The target was large ribosomal subunit protein uL23 from Alkaliphilus metalliredigens. Its binding site combined a methionine-rich helix, neighbouring strands with hydrophobic side chains, and a C-terminal loop carrying two phenylalanines.

Target sequence: MTNPHDIIIKPVVTENSMMEMAEKKYTFVVAKKANKIEIKKAVEKIFDVKVEKVNTMNMIGKMKRMGKHIGRRSNWKKAVVTLTDGSKGIEFFEGM

Starting minibinder, 63 residues: PPPLTLDELMAFYRELTEVMEAAMAGRPSASPRFRDYYRRFLANVRRDPRGMARLRRRMRRQQ

Predicted complex (target, then binder):
């Protein structure tokens, strides 16, 4: 029994993920321990959509420049969620 | 629908993360302008994906 917001942590917005939205694919940072079934249920609950499949990838945190210093970001899990053909795309605003 | 200009695309890109995070938190806040950009963006990508890939490269400083 897990709160959907403990599964789906934040959106990943890049030029590539923006293009994928046209194919009803959406990318999120998810809990490292979350499995595909939990991710599917969480996305369906949060966004009121129907998910066809979930692909996950374990990502290595990259070194980031902060002026003259370099910090290391933590490892994270990425999920690309594909909606069914019959589903609407995720509407990030009320009513639609 | 008409394609987004570069300025419009940059504005859409900057707002998208905030809009998605607000929606996940149960506080949707998308303006009518953002809604217009979102729909035009999706339609334009479906119609002309190569043109949008070129515009994406111009945005490279965002990532």
């Amino acid at each position: 029994m897990t709160n959907p917001h403990d599964i789906i942590i934040k959106p990943v917005v890049t030029e590539n993920s923006m293009m994928e939205m046209a194919e009803k694919k959406y990318t999120f940072v998810v809990a490292k321990k979350a499995n595909k079934i939990e991710i599917k249920k969480a996305v369906e609950k949060i966004f009121d959509v129907k998910v066809e499949k979930v692909n996950t990838m374990n990502m290595i945190g990259k070194m980031k420049r902060m002026g003259k210093h370099i910090g290391r970001r933590s490892n994270w899990k990425k999920a690309v969620v594909t909606l069914t053909d019959g589903s609407k795309g995720i509407e990030f605003f009320e009513g639609m | 629908p008409p394609p987004l200009t570069l300025d419009e695309l940059m504005a859409f890109y900057r707002e998208l993360t905030e809009v998605m995070e607000a929606a996940m938190a149960g506080r949707p806040s998308a303006s009518p302008r953002f809604r217009d950009y979102y729909r035009r963006f999706l339609a334009n990508v479906r119609r002309d994906p190569r043109g949008m890939a070129r515009l994406r490269r111009r945005m490279r400083r965002q990532q």

All structures and outcomes here came from computation, so treat them as plausible predictions that no experiment has checked.

## Variant 1: M24→L and A53→R

Together, M24→L in binder helix 1 and A53→R in helix 3 were predicted to improve binding. Leucine kept the backbone hydrogen bond to target H5 and stayed against I8, K10, F28 and F47, exchanging P11 for I46. Its branched shape may have suited this mostly hydrophobic patch. Position 53 only grazed target M19 either way, but neither mutation was tested alone. Both were carried forward.

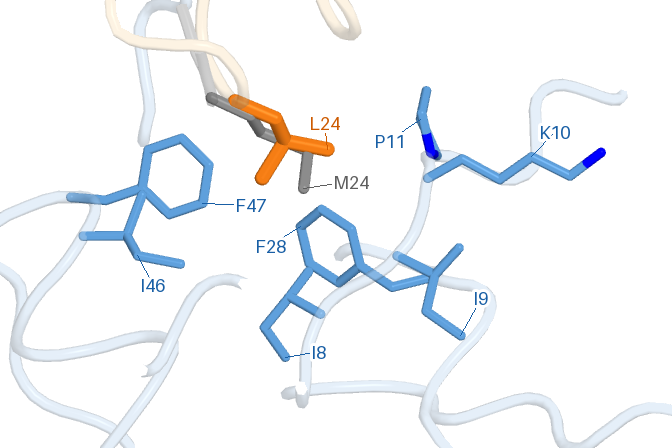
M24→L, with the old side chain gray, the new one orange, and target residues including I8, F28, I46 and F47 blue. The close-ups each come from a single predicted structure, whose polar contacts are dashed; the text counts only contacts that most of the models share.

## Variant 2: Y13→M and R46→L

With Y13→M in helix 1 and R46→L in helix 2, the design was predicted to bind more weakly than the running best. Tyrosine had covered target V13, T14, E15 and M18, whereas methionine reached only M18. Leucine still met target A22 but could not replace arginine's hydrogen bond to its backbone. Either loss could have mattered.

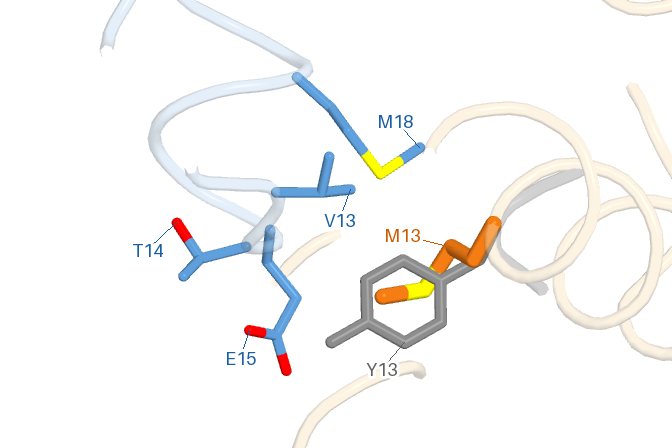
Y13→M beside target V13, T14, E15 and M18.

## Variant 3: F41→I and R56→K

Combining F41→I in helix 2 with R56→K in helix 3 was predicted to impair binding. Isoleucine retained target M18 but lost M19, as did binder M52. Lysine lay against target E15 just as arginine had, so thinner coverage of the methionines seemed the likelier cause.

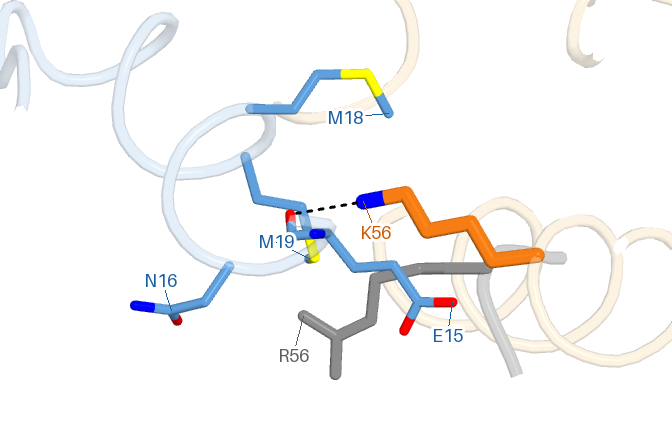
R56→K near target E15, N16, M18 and M19.

## Variant 4: M20→S and L24→P

The helix 1 mutations M20→S and L24→P were predicted to impair binding severely, and the model found no reliable placement for the binder. Serine was probably too small and polar to replace methionine against target P11 and F92. Proline may have distorted the helix where leucine had met the patch around target F28.

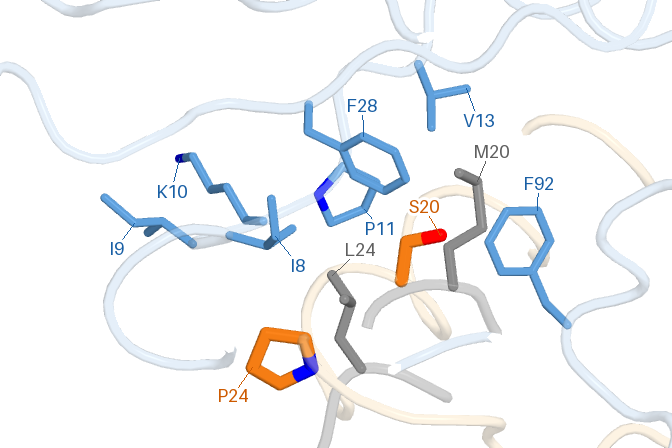
M20→S and L24→P laid onto the earlier design's pose, near target I8, P11, F28 and F92.

## Variant 5: M20→W

On its own, M20→W gave a design predicted to bind more weakly. Tryptophan kept target P11 and F92 and added M21, Y26, F28, F47 and I90, while binder Y38 lost target E91. The wider contact did not explain the result, though the rigid ring may have crowded a space that suited flexible methionine.

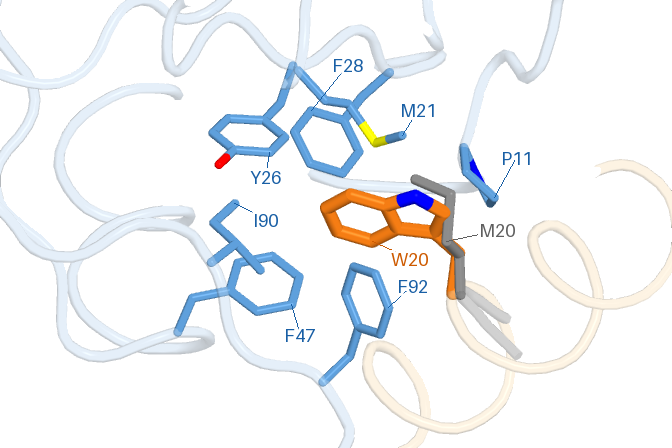
M20→W among target P11, M21, Y26, F28, F47, I90 and F92.

## Variant 6: V19→L and P28→L

Pairing V19→L in helix 1 with P28→L in the following loop was predicted to impair binding. Both leucines reached target F92, but position 28 gave up target M96, and binder A23 lost F92. The larger side chains may have merely redistributed the packing while sacrificing proline's stiffness.

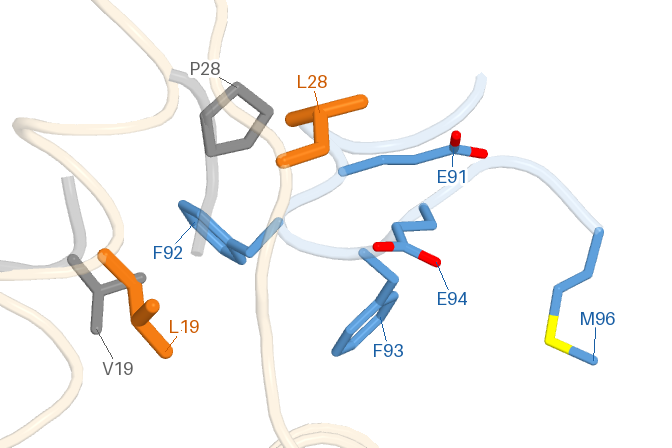
V19→L and P28→L near target F92, F93 and M96.

## Variant 7: R56→F

The single mutation R56→F was predicted to improve binding greatly. Arginine had contacted only target E15, while phenylalanine also lay against M18 and M19. Aromatic rings pack well with methionine, so covering both probably drove the gain. This variant became the running best.

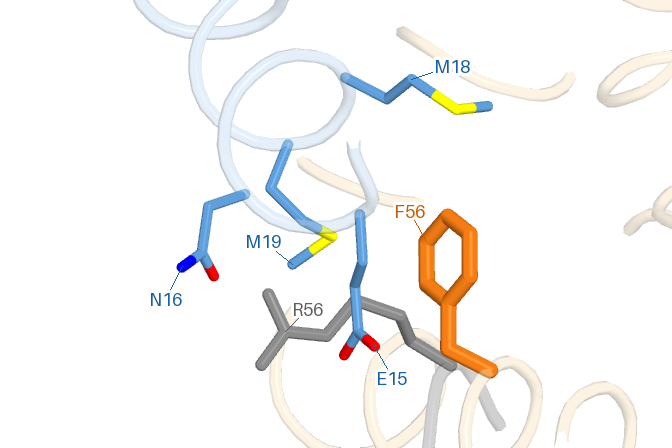
R56→F beside target E15, N16, M18 and M19.

## Variant 8: V19→A and F56→L

The variant carrying V19→A and F56→L was predicted to bind more weakly. Valine had rested on target F92 and F93, but alanine only skimmed F92. Leucine kept phenylalanine's target partners E15, M18 and M19. Both side chains offered less hydrophobic surface, which may have outweighed a new salt bridge from binder R57 to target E15.

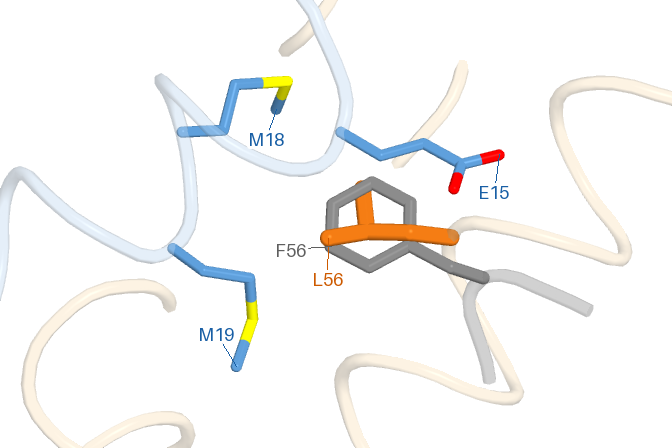
F56→L against target E15, M18 and M19.

## Variant 9: F12→Y

In helix 1, F12→Y left predicted binding essentially unchanged and was not kept. Both rings sat against target M18, and the added hydroxyl apparently found nothing useful to do.

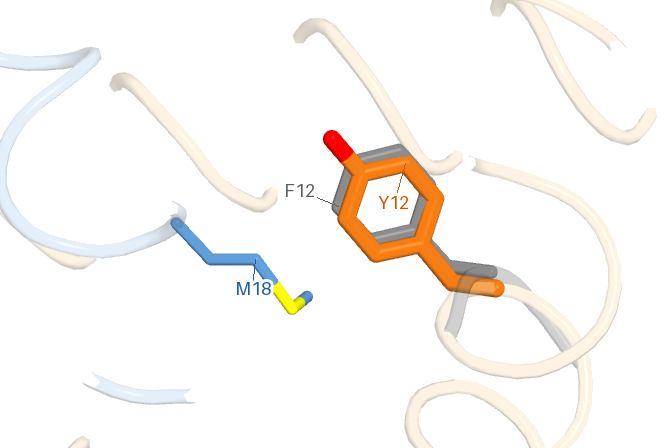
F12→Y next to target M18.

## Variant 10: R53→E and R60→E

Two charge reversals in helix 3, R53→E and R60→E, made little difference to predicted binding. Position 53 drew back from target M19, and position 60 lost its salt bridge to target E15. That bridge may have been worth little, as is common when water competes for the charges. Both arginines stayed.

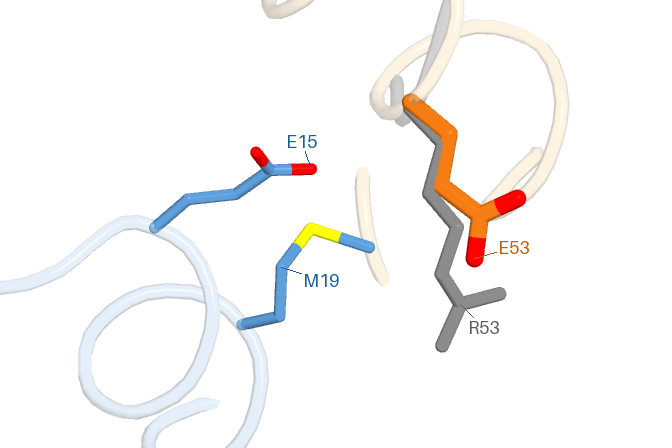
R53→E near target E15 and M19.

## Variant 11: R46→F and P49→T

With R46→F and the helix 3 mutation P49→T, the design was predicted to bind about as tightly as before. Phenylalanine lost the hydrogen bond to the backbone of target A22 but contacted both A22 and E23, possibly an even trade. Position 49 stayed at the fringe of target M19. Neither mutation was retained.

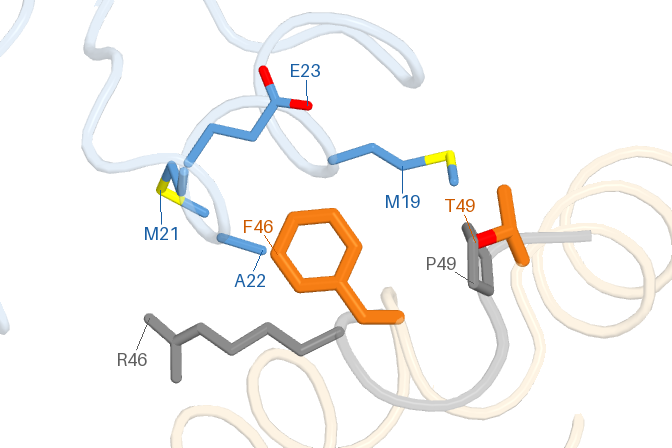
R46→F and P49→T near target M19, M21, A22 and E23.

## Variant 12: F12→V and R35→V

The design with F12→V and, in helix 2, R35→V was predicted to bind more tightly. Each position kept its target partner, M18 for 12 and F93 for 35. Meanwhile target M21 gained contact with binder L16 and M20 and lost it with Y38. The smaller side chains may have let helix 1 settle differently, though their contributions could not be separated. Both entered the running best.

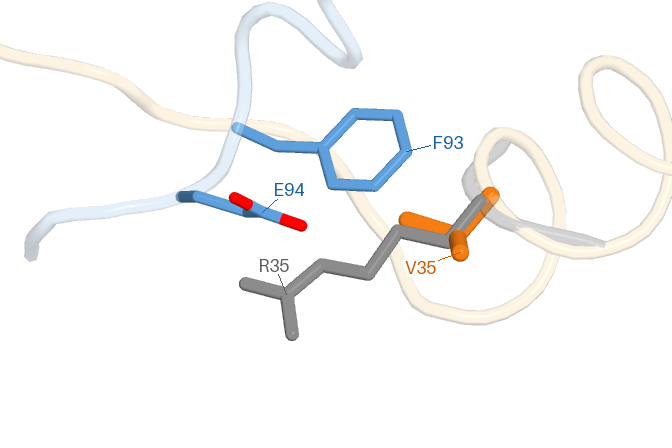
R35→V beside target F93 and E94.

## Variant 13: L24→W and Y38→V

Introducing L24→W with the helix 2 mutation Y38→V was predicted to impair binding greatly. Tryptophan lost target K10 and F28 and hydrogen-bonded to the backbone of I9, while the bond to H5 disappeared. Valine kept target F93 but lost tyrosine's contact with F92 and its hydrogen bond to the I90 backbone. Excess bulk at one site and too little reach at the other were both plausible causes.

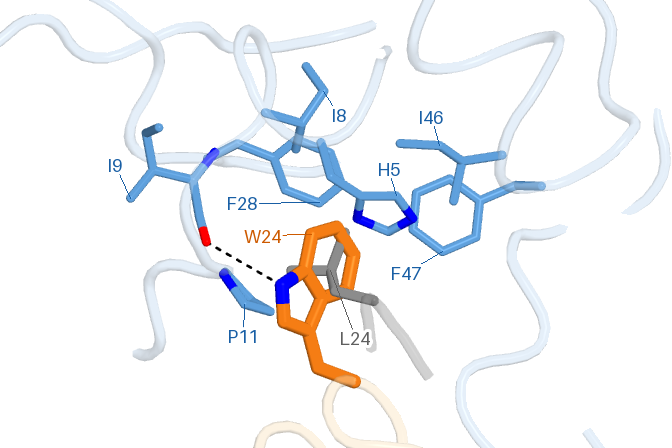
L24→W among target H5, I8, I9, F28, I46 and F47.

## Variant 14: L16→F and P28→L

A variant with L16→F in helix 1 and P28→L was predicted to bind much more weakly. Phenylalanine added target F92 to V13, M18 and M21, but binder V12 and M20 lost contacts beside it, suggesting crowding. Position 28 left target F93 and M96, and binder A30 also lost F93. Both variants containing P28→L fared worse, although neither isolated it.

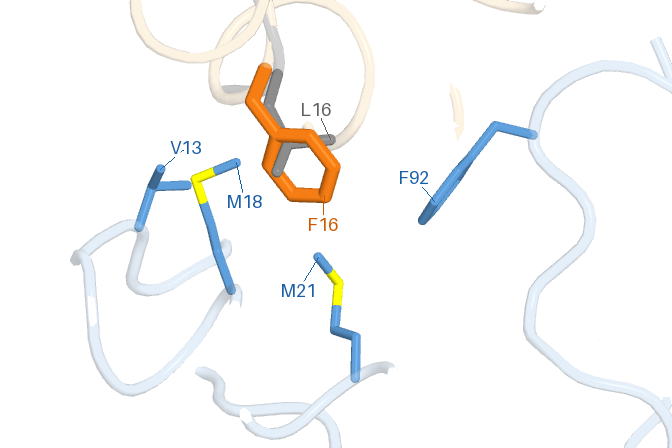
L16→F among target V13, M18, M21 and F92.

## Variant 15: P49→V and F56→R

Together, P49→V and F56→R were predicted to impair binding sharply, leaving no dependable model of the complex. Removing the ring from target M18 and M19 undid the mutation in variant 7 and probably contributed. Proline had scarcely met the target, but may have helped shape the start of helix 3.

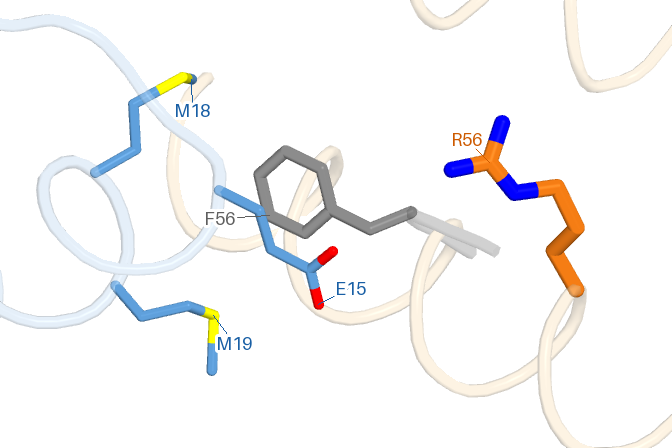
F56→R laid onto the earlier design's pose, beside target E15, M18 and M19.

## Variant 16: A30→M and R53→N

The loop mutation A30→M plus R53→N was predicted to weaken binding. In the running best, R53 formed a salt bridge with target E15, hydrogen-bonded to N16 and lay against M19. The shorter asparagine only brushed M19. Methionine kept target F93 but may have displaced binder P28 and F34, which both lost it.

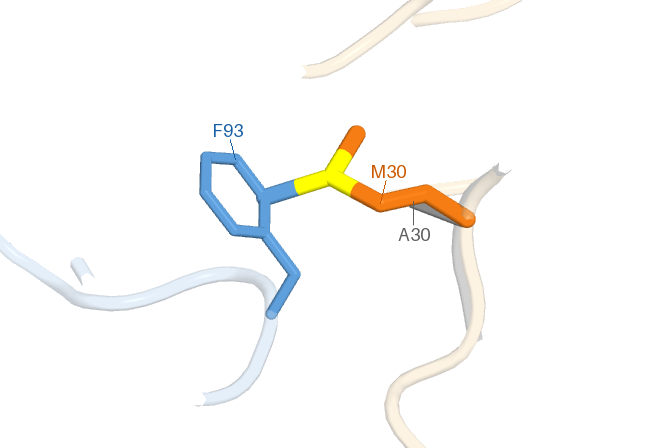
A30→M beside target F93.

## Variant 17: S29→Y and A30→W

Placing S29→Y and A30→W in the loop was predicted to impair binding. Tyrosine lost serine's faint contact with target M96. Tryptophan met M96 instead of target F93, which binder P28 also lost. As in variant 16, bulk at position 30 seemed to disturb the packing around F93.

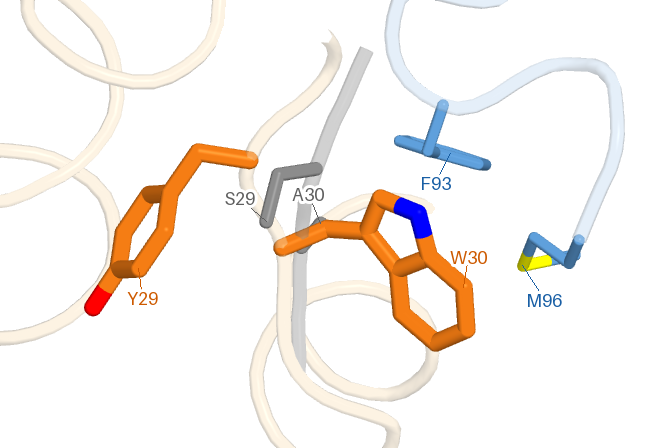
S29→Y and A30→W near target F93 and M96.

## Variant 18: V19→L and F56→Q

With V19→L and F56→Q, the design was predicted to bind more weakly. Leucine reached target F93, where valine had only grazed F92. Glutamine hydrogen-bonded to the backbone of target E15 and kept M19 but lost M18, suggesting that a polar bond was a poor substitute for aromatic packing.

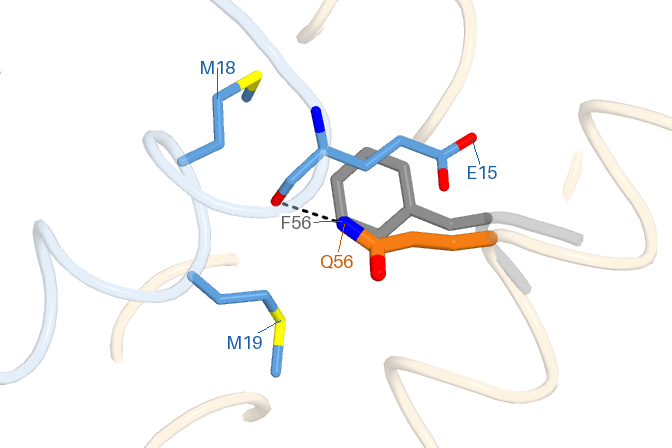
F56→Q beside target E15, M18 and M19.

## Variant 19: L16→V and R46→K

The conservative pair L16→V and R46→K left predicted binding about the same and was not adopted. Valine kept target V13 and M18 but lost M21, and lysine touched target A22 without the hydrogen bond. New contacts may have compensated, as binder Y38 reached target M21 and binder P28 reached target E94 and G95.

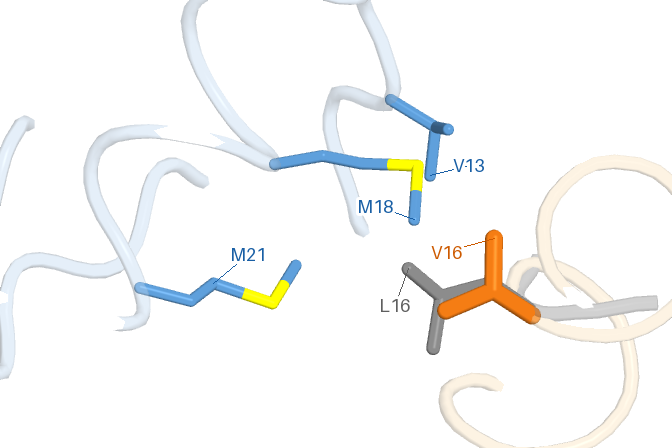
L16→V near target V13, M18 and M21.

## What this target wanted

The best design overall was variant 12, carrying F12→V, M24→L, R35→V, A53→R and R56→F. It was predicted to bind far more tightly than the start, with a confidently modelled interface.

Final sequence: PPPLTLDELMAVYRELTEVMEAALAGRPSASPRFVDYYRRFLANVRRDPRGMRRLFRRMRRQQ

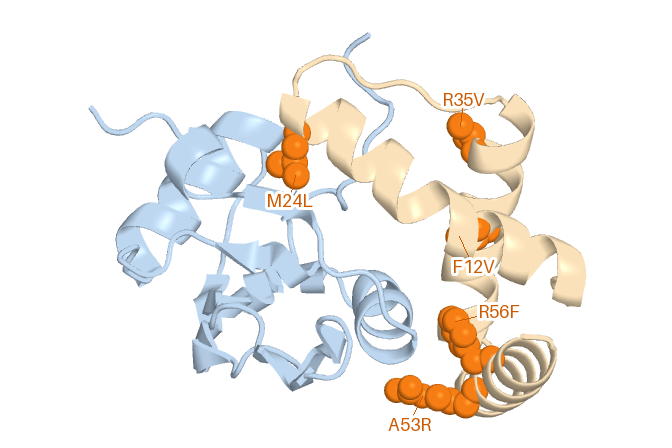
The final complex, with the target pale blue, the binder pale orange and the side chains that differ from the start as orange spheres.

The predictions most clearly favored phenylalanine at binder position 56, over target M18 and M19. Along binder helix 1 they favored moderately sized hydrophobic side chains: L16 against target V13, M18 and M21, flexible M20 between target P11 and F92, and L24 by target F28, I46 and F47. Around target F93 they favored compact binder residues P28, A30 and V35, with Y38 also hydrogen-bonding to the target's I90 backbone. Binder Y13, F41 and R53 looked worth keeping, while positions 12, 46 and 60 appeared more tolerant.

The predictions disfavored large rings at binder positions 16, 20 and 24, proline in helix 1, bulky loop substitutions, and smaller or polar residues at 56. Apart from phenylalanine over arginine at 56 and methionine over tryptophan at 20, these preferences rested on paired mutations and were less certain.